The target is integration host factor subunit beta, from the Rhizobium/Agrobacterium group.

Target sequence: MIKSELIEIVAHRRPFLHLKDAERIVDAILEEMAEALMRGDRVELRGFGAFSVRHRLSKSGRNPKTNTSIFVEEKWVPFFKAGKDIQYRLNAASNLDARRIASRG

Starting antibody Fv, numbered sequentially along each chain: VH: QVQLVQSGAEVKKPGASVKVSCKASGYTDPFDVVNWMRQAPGQGLEWMGWILIILSLATYADKFQGRVTFTLDTSISTAYMELSRLRSDDTAVYYCARAPLMPNALRYWGQGTLVTVSS VL: DVVMTQSPLSLPVTLGQPASISCRSSQSLVDSNGLNFVHWYLQKPGQSPQLLIYLASYRASGVPDRFSGSGSGTDFTLKISRVEAEDVGVYYCMQTYHKPVTFGQGTKLEIK

Co-folded model of the target and the binder:
Amino acid sequence: MIKSELIEIVAHRRPFLHLKDAERIVDAILEEMAEALMRGDRVELRGFGAFSVRHRLSKSGRNPKTNTSIFVEEKWVPFFKAGKDIQYRLNAASNLDARRIASRG
Amino acid sequence: QVQLVQSGAEVKKPGASVKVSCKASGYTDPFDVVNWMRQAPGQGLEWMGWILIILSLATYADKFQGRVTFTLDTSISTAYMELSRLRSDDTAVYYCARAPLMPNALRYWGQGTLVTVSS
Amino acid sequence: DVVMTQSPLSLPVTLGQPASISCRSSQSLVDSNGLNFVHWYLQKPGQSPQLLIYLASYRASGVPDRFSGSGSGTDFTLKISRVEAEDVGVYYCMQTYHKPVTFGQGTKLEIK
Repeated sequence: MIKSELIEIVAHRRPFLHLKDAERIVDAILEEMAEALMRGDRVELRGFGAFSVRHRLSKSGRNPKTNTSIFVEEKWVPFFKAGKDIQYRLNAASNLDARRIASRG
Repeated sequence: QVQLVQSGAEVKKPGASVKVSCKASGYTDPFDVVNWMRQAPGQGLEWMGWILIILSLATYADKFQGRVTFTLDTSISTAYMELSRLRSDDTAVYYCARAPLMPNALRYWGQGTLVTVSS
Repeated sequence: DVVMTQSPLSLPVTLGQPASISCRSSQSLVDSNGLNFVHWYLQKPGQSPQLLIYLASYRASGVPDRFSGSGSGTDFTLKISRVEAEDVGVYYCMQTYHKPVTFGQGTKLEIK
């Protein structure tokens, strides 16, 4: 699903919203999340998960086969961690299937 | 390594619009932002806003809200800044610069585009 | 808007001597993790700015170790341990913690 499809879904689920208004709402939410990450803040969505930035440390060394130096610059990268409720729901079918298989034995 | 090449200098009359391009070559990260700044002759740097590449999501400084638009054409790795209703005090060198979203420290800069607004 | 105030605005320096540039913000720039969202640039004559220091104290790739940054909260300093001829230009601090992003006025470093 891409952003434009999300906007269409939001507009259809809220019949009093014009497509332009749905777009403005989605953009405002994403903008606030991006600005929070830009500041190094977390975006916590209770029951869903959290967005944060992780520090990737710089690294240098030598390629043992070519004997050349390799440098990987340090960087802060976006990261999402799903909340426990979402993790449970994603695995609910597998848990039911495992119980059904065990009960057949 | 990223190289940013901007479009050439422009001379405009008051009331016109200008569109400056900023083409990236080399590796680019979709979580990068492209920032736009300007620098009036003999003056310091002024931030105009940024666009987050992966979402095509623009944020504008309040001063430019309603006059500036940032766009992307990802097929040619190019960002655009369009400034409308030009005034003589919009005369400046306009820069694009590319950075990771966090901390938005401007690692790669274009060469600058002089826009002259004169009657 | 966060005001970034640089001092001095003009800095004549003898080759080989140290230089120090101050940047003070009107609001705190430190996050809950202790990171300070101040970055330093050098604009050499006729060139685009180039990144020197980010997050107050991290040196950008390819920047000589004679450049260092320090500070926290609202007070930040860029130091050059021994000024070289290629260090001539205008130095800017920039904050990215608050919207809008703002720059200091610039400090012109000249060899006297």

All structures and binding outcomes here are computed predictions, and none comes from an assay.

How would you class heavy D29V + light L35V: affinity-enhancing, reducing or neutral? Strongly reducing, by prediction. In the starting design, heavy D29 in CDR-H1 forms a salt bridge with target K75, and light L35 in CDR-L1 rests against target W76. The valines remove a charge and shorten a hydrophobic side chain, but the variant cannot be placed reliably on the target, and neither swap can be blamed alone.

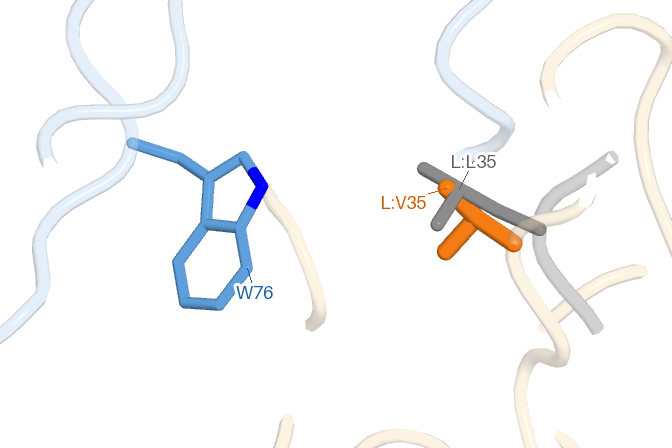
Light L35V is shown near target W76, with the old side chain gray, the new one orange and the target blue. Here and below, any dashes link polar atoms that lie close in one sampled model; some don't hold up in repeat predictions, and the text doesn't count them.

What happens to binding with heavy L101I + M102I? It is predicted to get much weaker. Both original CDR-H3 residues lie against target L37 and M38, and heavy M102 also reaches target G40, V53 and W76. Isoleucine branches close to the backbone and may fit this surface poorly, though there is no dependable model of the complex to check.

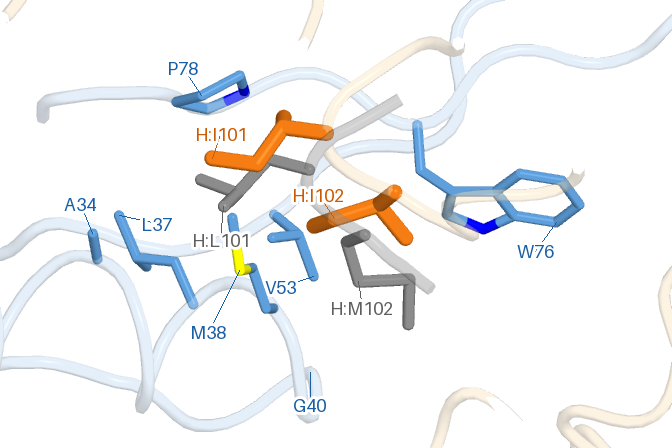
Heavy L101I + M102I is shown with target A34, L37, M38, G40, V53, W76 and P78.

Is heavy L101K expected to raise or lower affinity? To lower it sharply. Again no trustworthy bound structure emerges. The leucine covers target L37 and M38, and burying a charged lysine against these hydrophobic side chains would probably be costly.

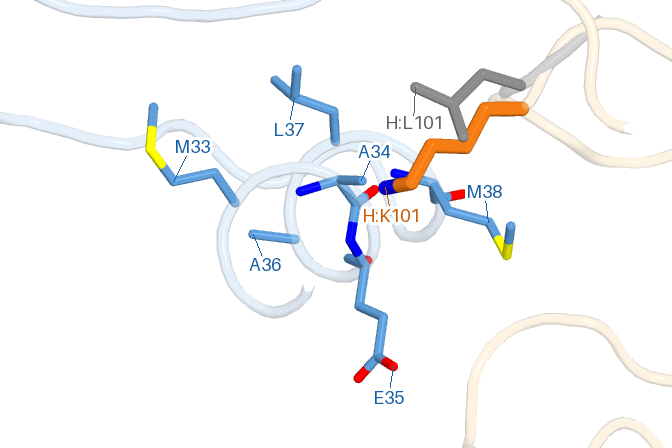
Heavy L101K is laid onto the earlier design's pose beside target M33, A34, E35, A36, L37 and M38.

What is your call on light Y97F: keep, cut or indifferent? Indifferent; predicted binding is flat. Either ring at this CDR-L3 position leans on target R39, suggesting that the hydroxyl adds little. Light Y54 loses its contacts with target E74 at no evident cost. The tyrosine stays.

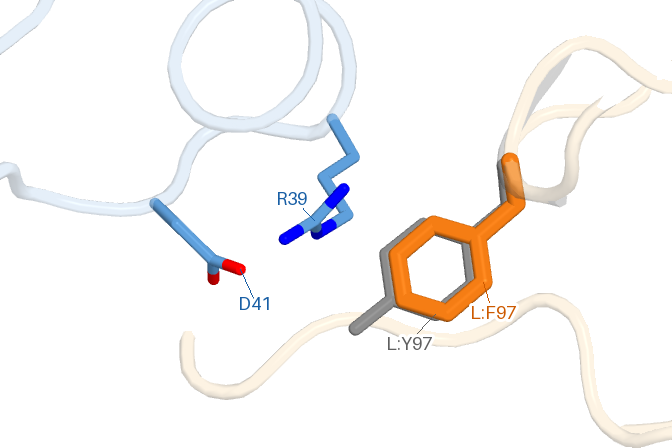
Light Y97F is shown with target R39 and D41.

Suppose you are considering heavy S56A: should it bind better or worse than the best design so far? Neither; it is predicted to be about the same. Serine and alanine at this CDR-H2 position both merely graze target K3, so there seems little to gain or lose. The starting design stands.

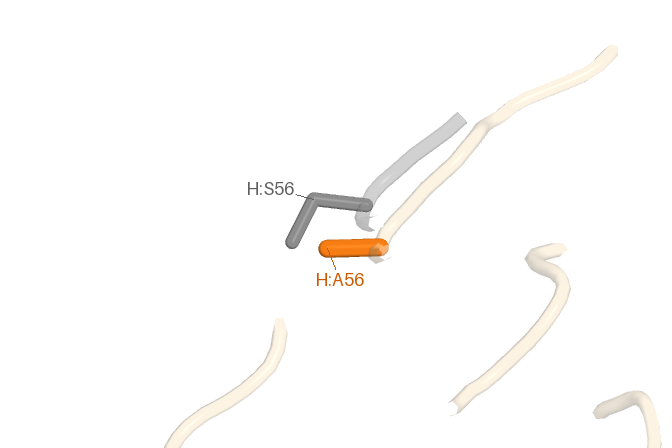
Heavy S56A is shown with no target residue close enough to draw.

Where does light V101R belong: enhancing, reducing or neutral? It is predicted to enhance affinity. The CDR-L3 valine has no lasting contact with the target, whereas the long, positive arginine forms a salt bridge with target E35, displacing light K99 from that role. Heavy W50 gains contact with target E35, and heavy V33 meets target M38 as heavy N104 leaves it. The new charge pair and the repacking around it plausibly explain the gain. This swap is carried forward.

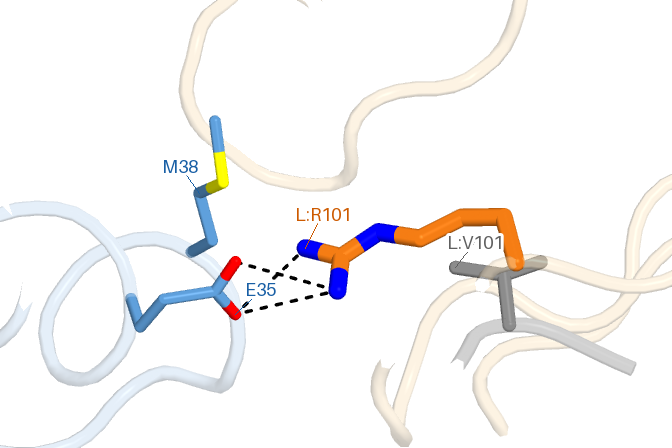
Light V101R is shown with target E35 and M38.

What if we now add light Y54R + A60H? Predicted binding is roughly unchanged. The framework tyrosine only skims target E74 and W76, and arginine in its place makes a salt bridge with E74. Light position 60 in CDR-L2 makes no steady contact either way. The contacts do not explain why the bridge brings no net benefit, and neither swap is kept.

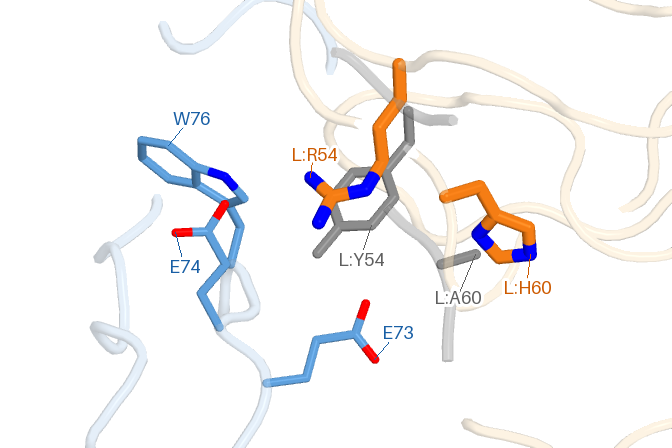
Light Y54R + A60H is shown with target E73, E74 and W76.

Would you expect light Y58K to enhance or reduce affinity? It is expected to enhance it. The CDR-L2 tyrosine lies against target E74; lysine preserves that contact and adds a salt bridge. Meanwhile, heavy P103 takes over from light L35 against target W76. Charge pairing probably helps, though the previous variant suggests that a bridge to this glutamate does not guarantee a gain. Light Y58K joins light V101R in the best design so far.

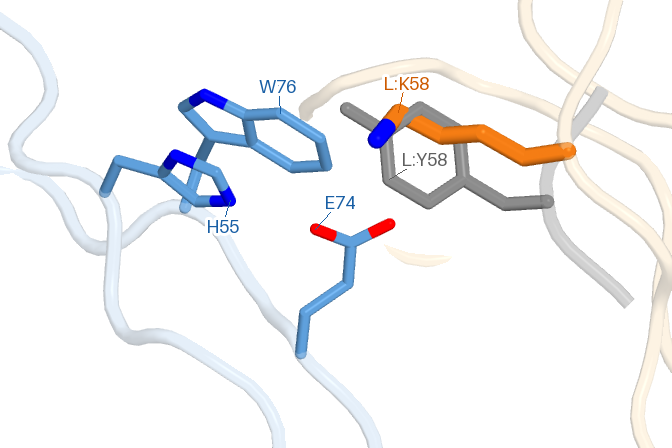
Light Y58K is shown with target H55, E74 and W76.

Keep, cut or indifferent on heavy D29H? Cut; predicted binding worsens. By now the aspartate only brushes target K75, and histidine holds no steady contact. Even a loose attraction between opposite charges may be worth having.

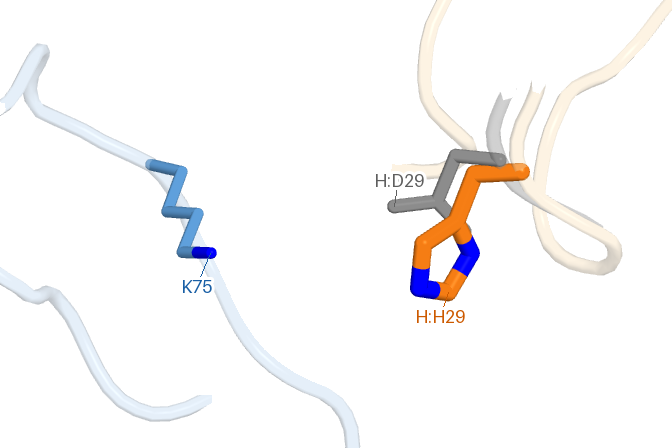
Heavy D29H is shown with target K75.

If you ordered heavy L55D + light Y97L, should it bind better or worse than the best design so far? Far worse, by prediction. Heavy L55 in CDR-H2 makes a backbone hydrogen bond to target K3, while aspartate loses it and scarcely reaches target K3 and L30. Light L97 still meets target R39. Elsewhere, light N33 gains a hydrogen bond to the backbone of target G40, and heavy V33 leaves target M38. A charge near hydrophobic target L30 could hurt, as could losing the aromatic ring; this variant cannot separate them.

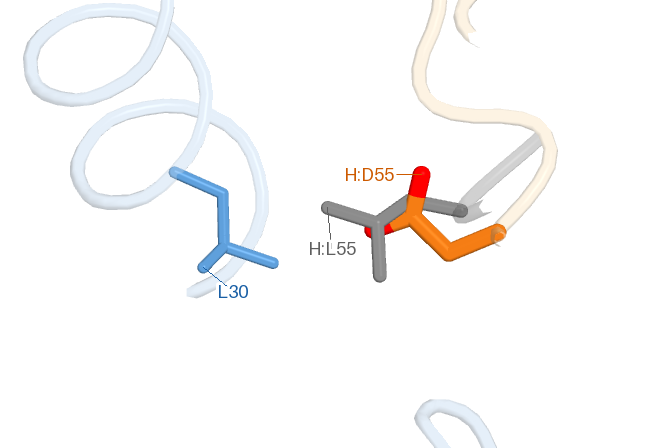
Heavy L55D is shown with target L30.

Which describes heavy L57M: enhancing, reducing or neutral? Reducing, in the model. This CDR-H2 leucine spans target D27, L30 and E31 along a helix, and methionine keeps only the latter two. Heavy W50 also loses its packing against target E35, and heavy L55 its hydrogen bond to target K3. Leucine's branched shape seems to suit this surface better than a flexible, unbranched chain.

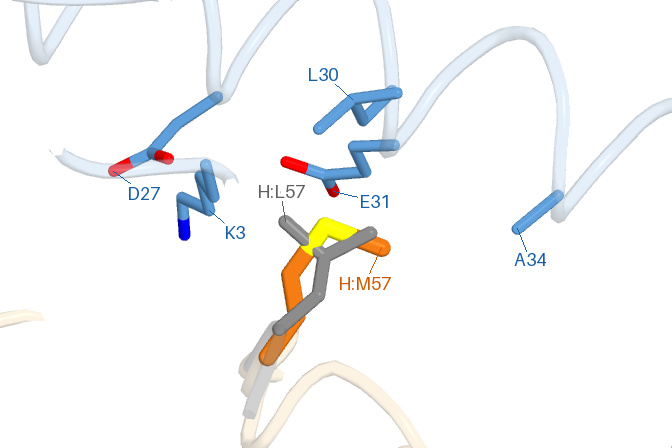
Heavy L57M is shown with target K3, D27, L30, E31 and A34.

How does binding respond to heavy F31P + light S61D? It is predicted to weaken greatly. Heavy F31 in CDR-H1 sits against target P78, and light S61 in CDR-L2 lightly touches target E73. Neither replacement keeps a steady contact. Proline removes the aromatic surface and constrains the loop, while aspartate may be repelled by the target glutamate, so either could contribute.

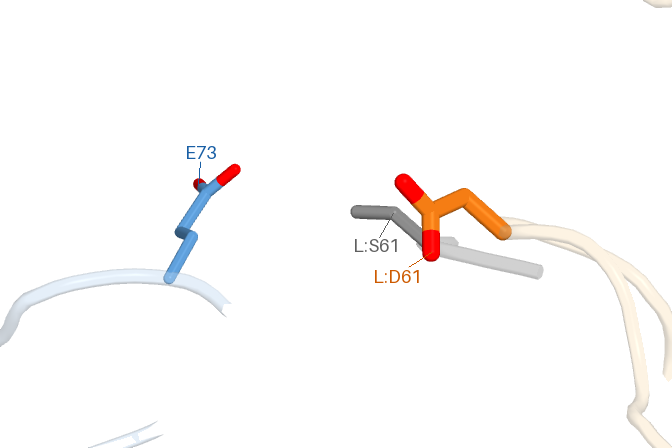
Light S61D is shown with target E73.

Should heavy T59Y + light D31N be expected to raise or lower affinity? To raise it. In CDR-H2, tyrosine gives up threonine's hydrogen bond to target E31 but stays against that residue. In CDR-L1, aspartate hardly meets target R39 and G40, whereas asparagine, whose amide can donate a hydrogen bond, makes one to the R39 backbone. Light K99 also gains a salt bridge with target E32 and contact with E35, although heavy L55 loses its bond to target K3. The credit cannot be divided, and both swaps are carried forward.

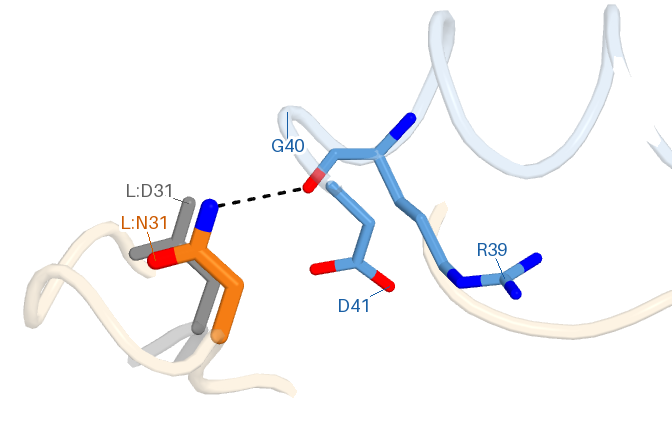
Light D31N is shown with target R39, G40 and D41.

Would you keep light R101D, cut it or shrug? Cut it; modelled binding worsens. Aspartate loses the salt bridge to target E35 and shares that residue's negative charge. Heavy W50 also lets go of target E35, and light K99 of target E32. Gains elsewhere, including heavy M102 against target M38, apparently do not compensate.

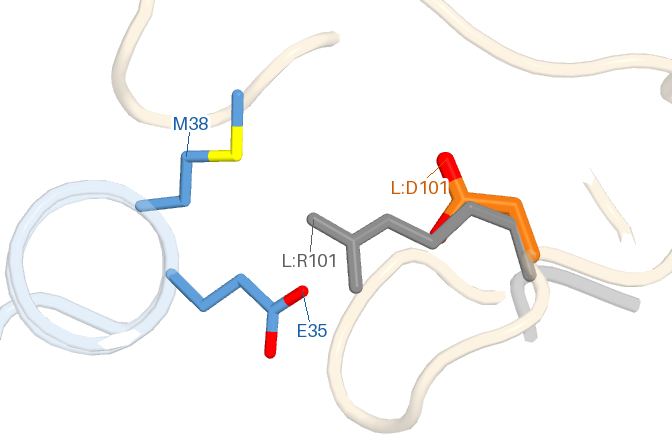
Light R101D is shown with target E35 and M38.

You are deciding whether to order light R101N: is it better or worse than the best design so far? Worse; predicted binding drops. Neutral asparagine also makes no lasting contact, and heavy W50 again releases target E35, though heavy D29 regains its bridge to target K75. Since valine, aspartate and asparagine all trail arginine, the missing salt bridge is a likelier common cause than repulsion.

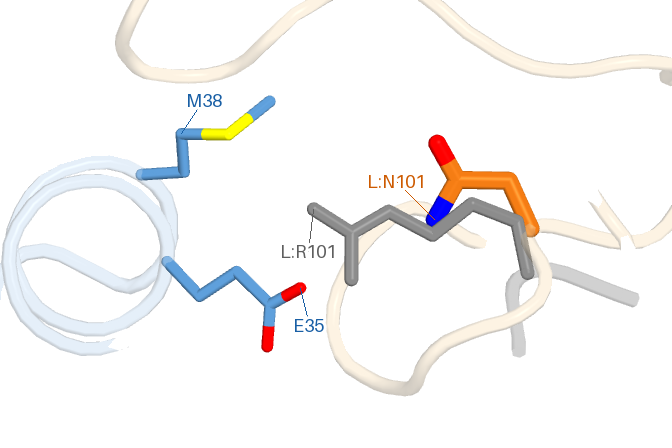
Light R101N is shown with target E35 and M38.

How would you categorise heavy L55W + light Y97E: enhancing, reducing or neutral? It is predicted to reduce affinity. The leucine only grazes target K3 and L30, while tryptophan settles against target L30 and A34. Glutamate stays against target R39 without forming a salt bridge, and light S32 gains a hydrogen bond to target D41. These contacts do not explain the loss, and neither swap is tested alone.

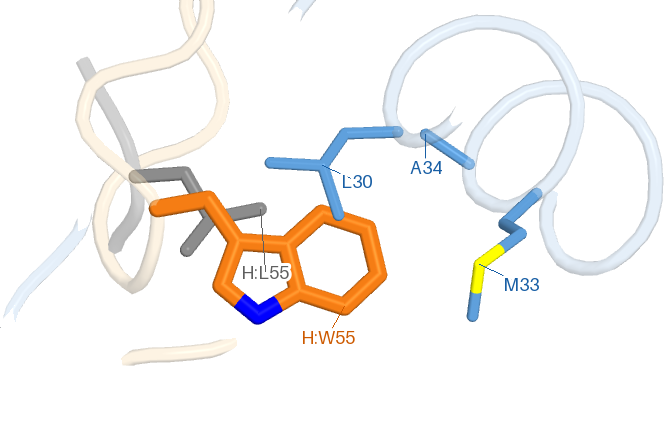
Heavy L55W is shown with target L30, M33 and A34.

The best design overall carries heavy T59Y + light D31N + light Y58K + light V101R. It is predicted to bind far better than the start, with moderate confidence in the modelled interface.

Its sequence: VH: QVQLVQSGAEVKKPGASVKVSCKASGYTDPFDVVNWMRQAPGQGLEWMGWILIILSLAYYADKFQGRVTFTLDTSISTAYMELSRLRSDDTAVYYCARAPLMPNALRYWGQGTLVTVSS VL: DVVMTQSPLSLPVTLGQPASISCRSSQSLVNSNGLNFVHWYLQKPGQSPQLLIYLASKRASGVPDRFSGSGSGTDFTLKISRVEAEDVGVYYCMQTYHKPRTFGQGTKLEIK

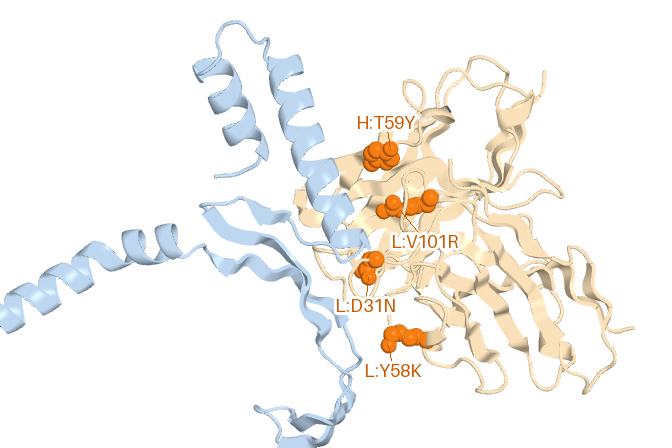
The whole final complex is shown with the target pale blue, the binder pale orange and the side chains that differ from the start as orange spheres.

For this target, the predictions favor long, positive side chains facing its glutamates: light R101 at target E35, light K58 at target E74 and, judging from contacts alone, light K99 at target E32. They also favor hydrophobic side chains of suitable shape, with heavy L101 on target L37 and M38, heavy M102 on target V53 and W76, heavy L57 along target D27, L30 and E31, and heavy F31 on target P78. Heavy Y59 and light N31 are favored as a pair, and either tyrosine or phenylalanine serves at light 97 against target R39.

The predictions argue against lysine at heavy 101, short neutral or acidic residues at light 101, methionine at heavy 57 and giving up the aspartate at heavy 29. Less certainly, because the swaps come in pairs, they discourage isoleucines at heavy 101 and 102, replacing heavy L55, and removing the aromatic rings at heavy 31 and light 97.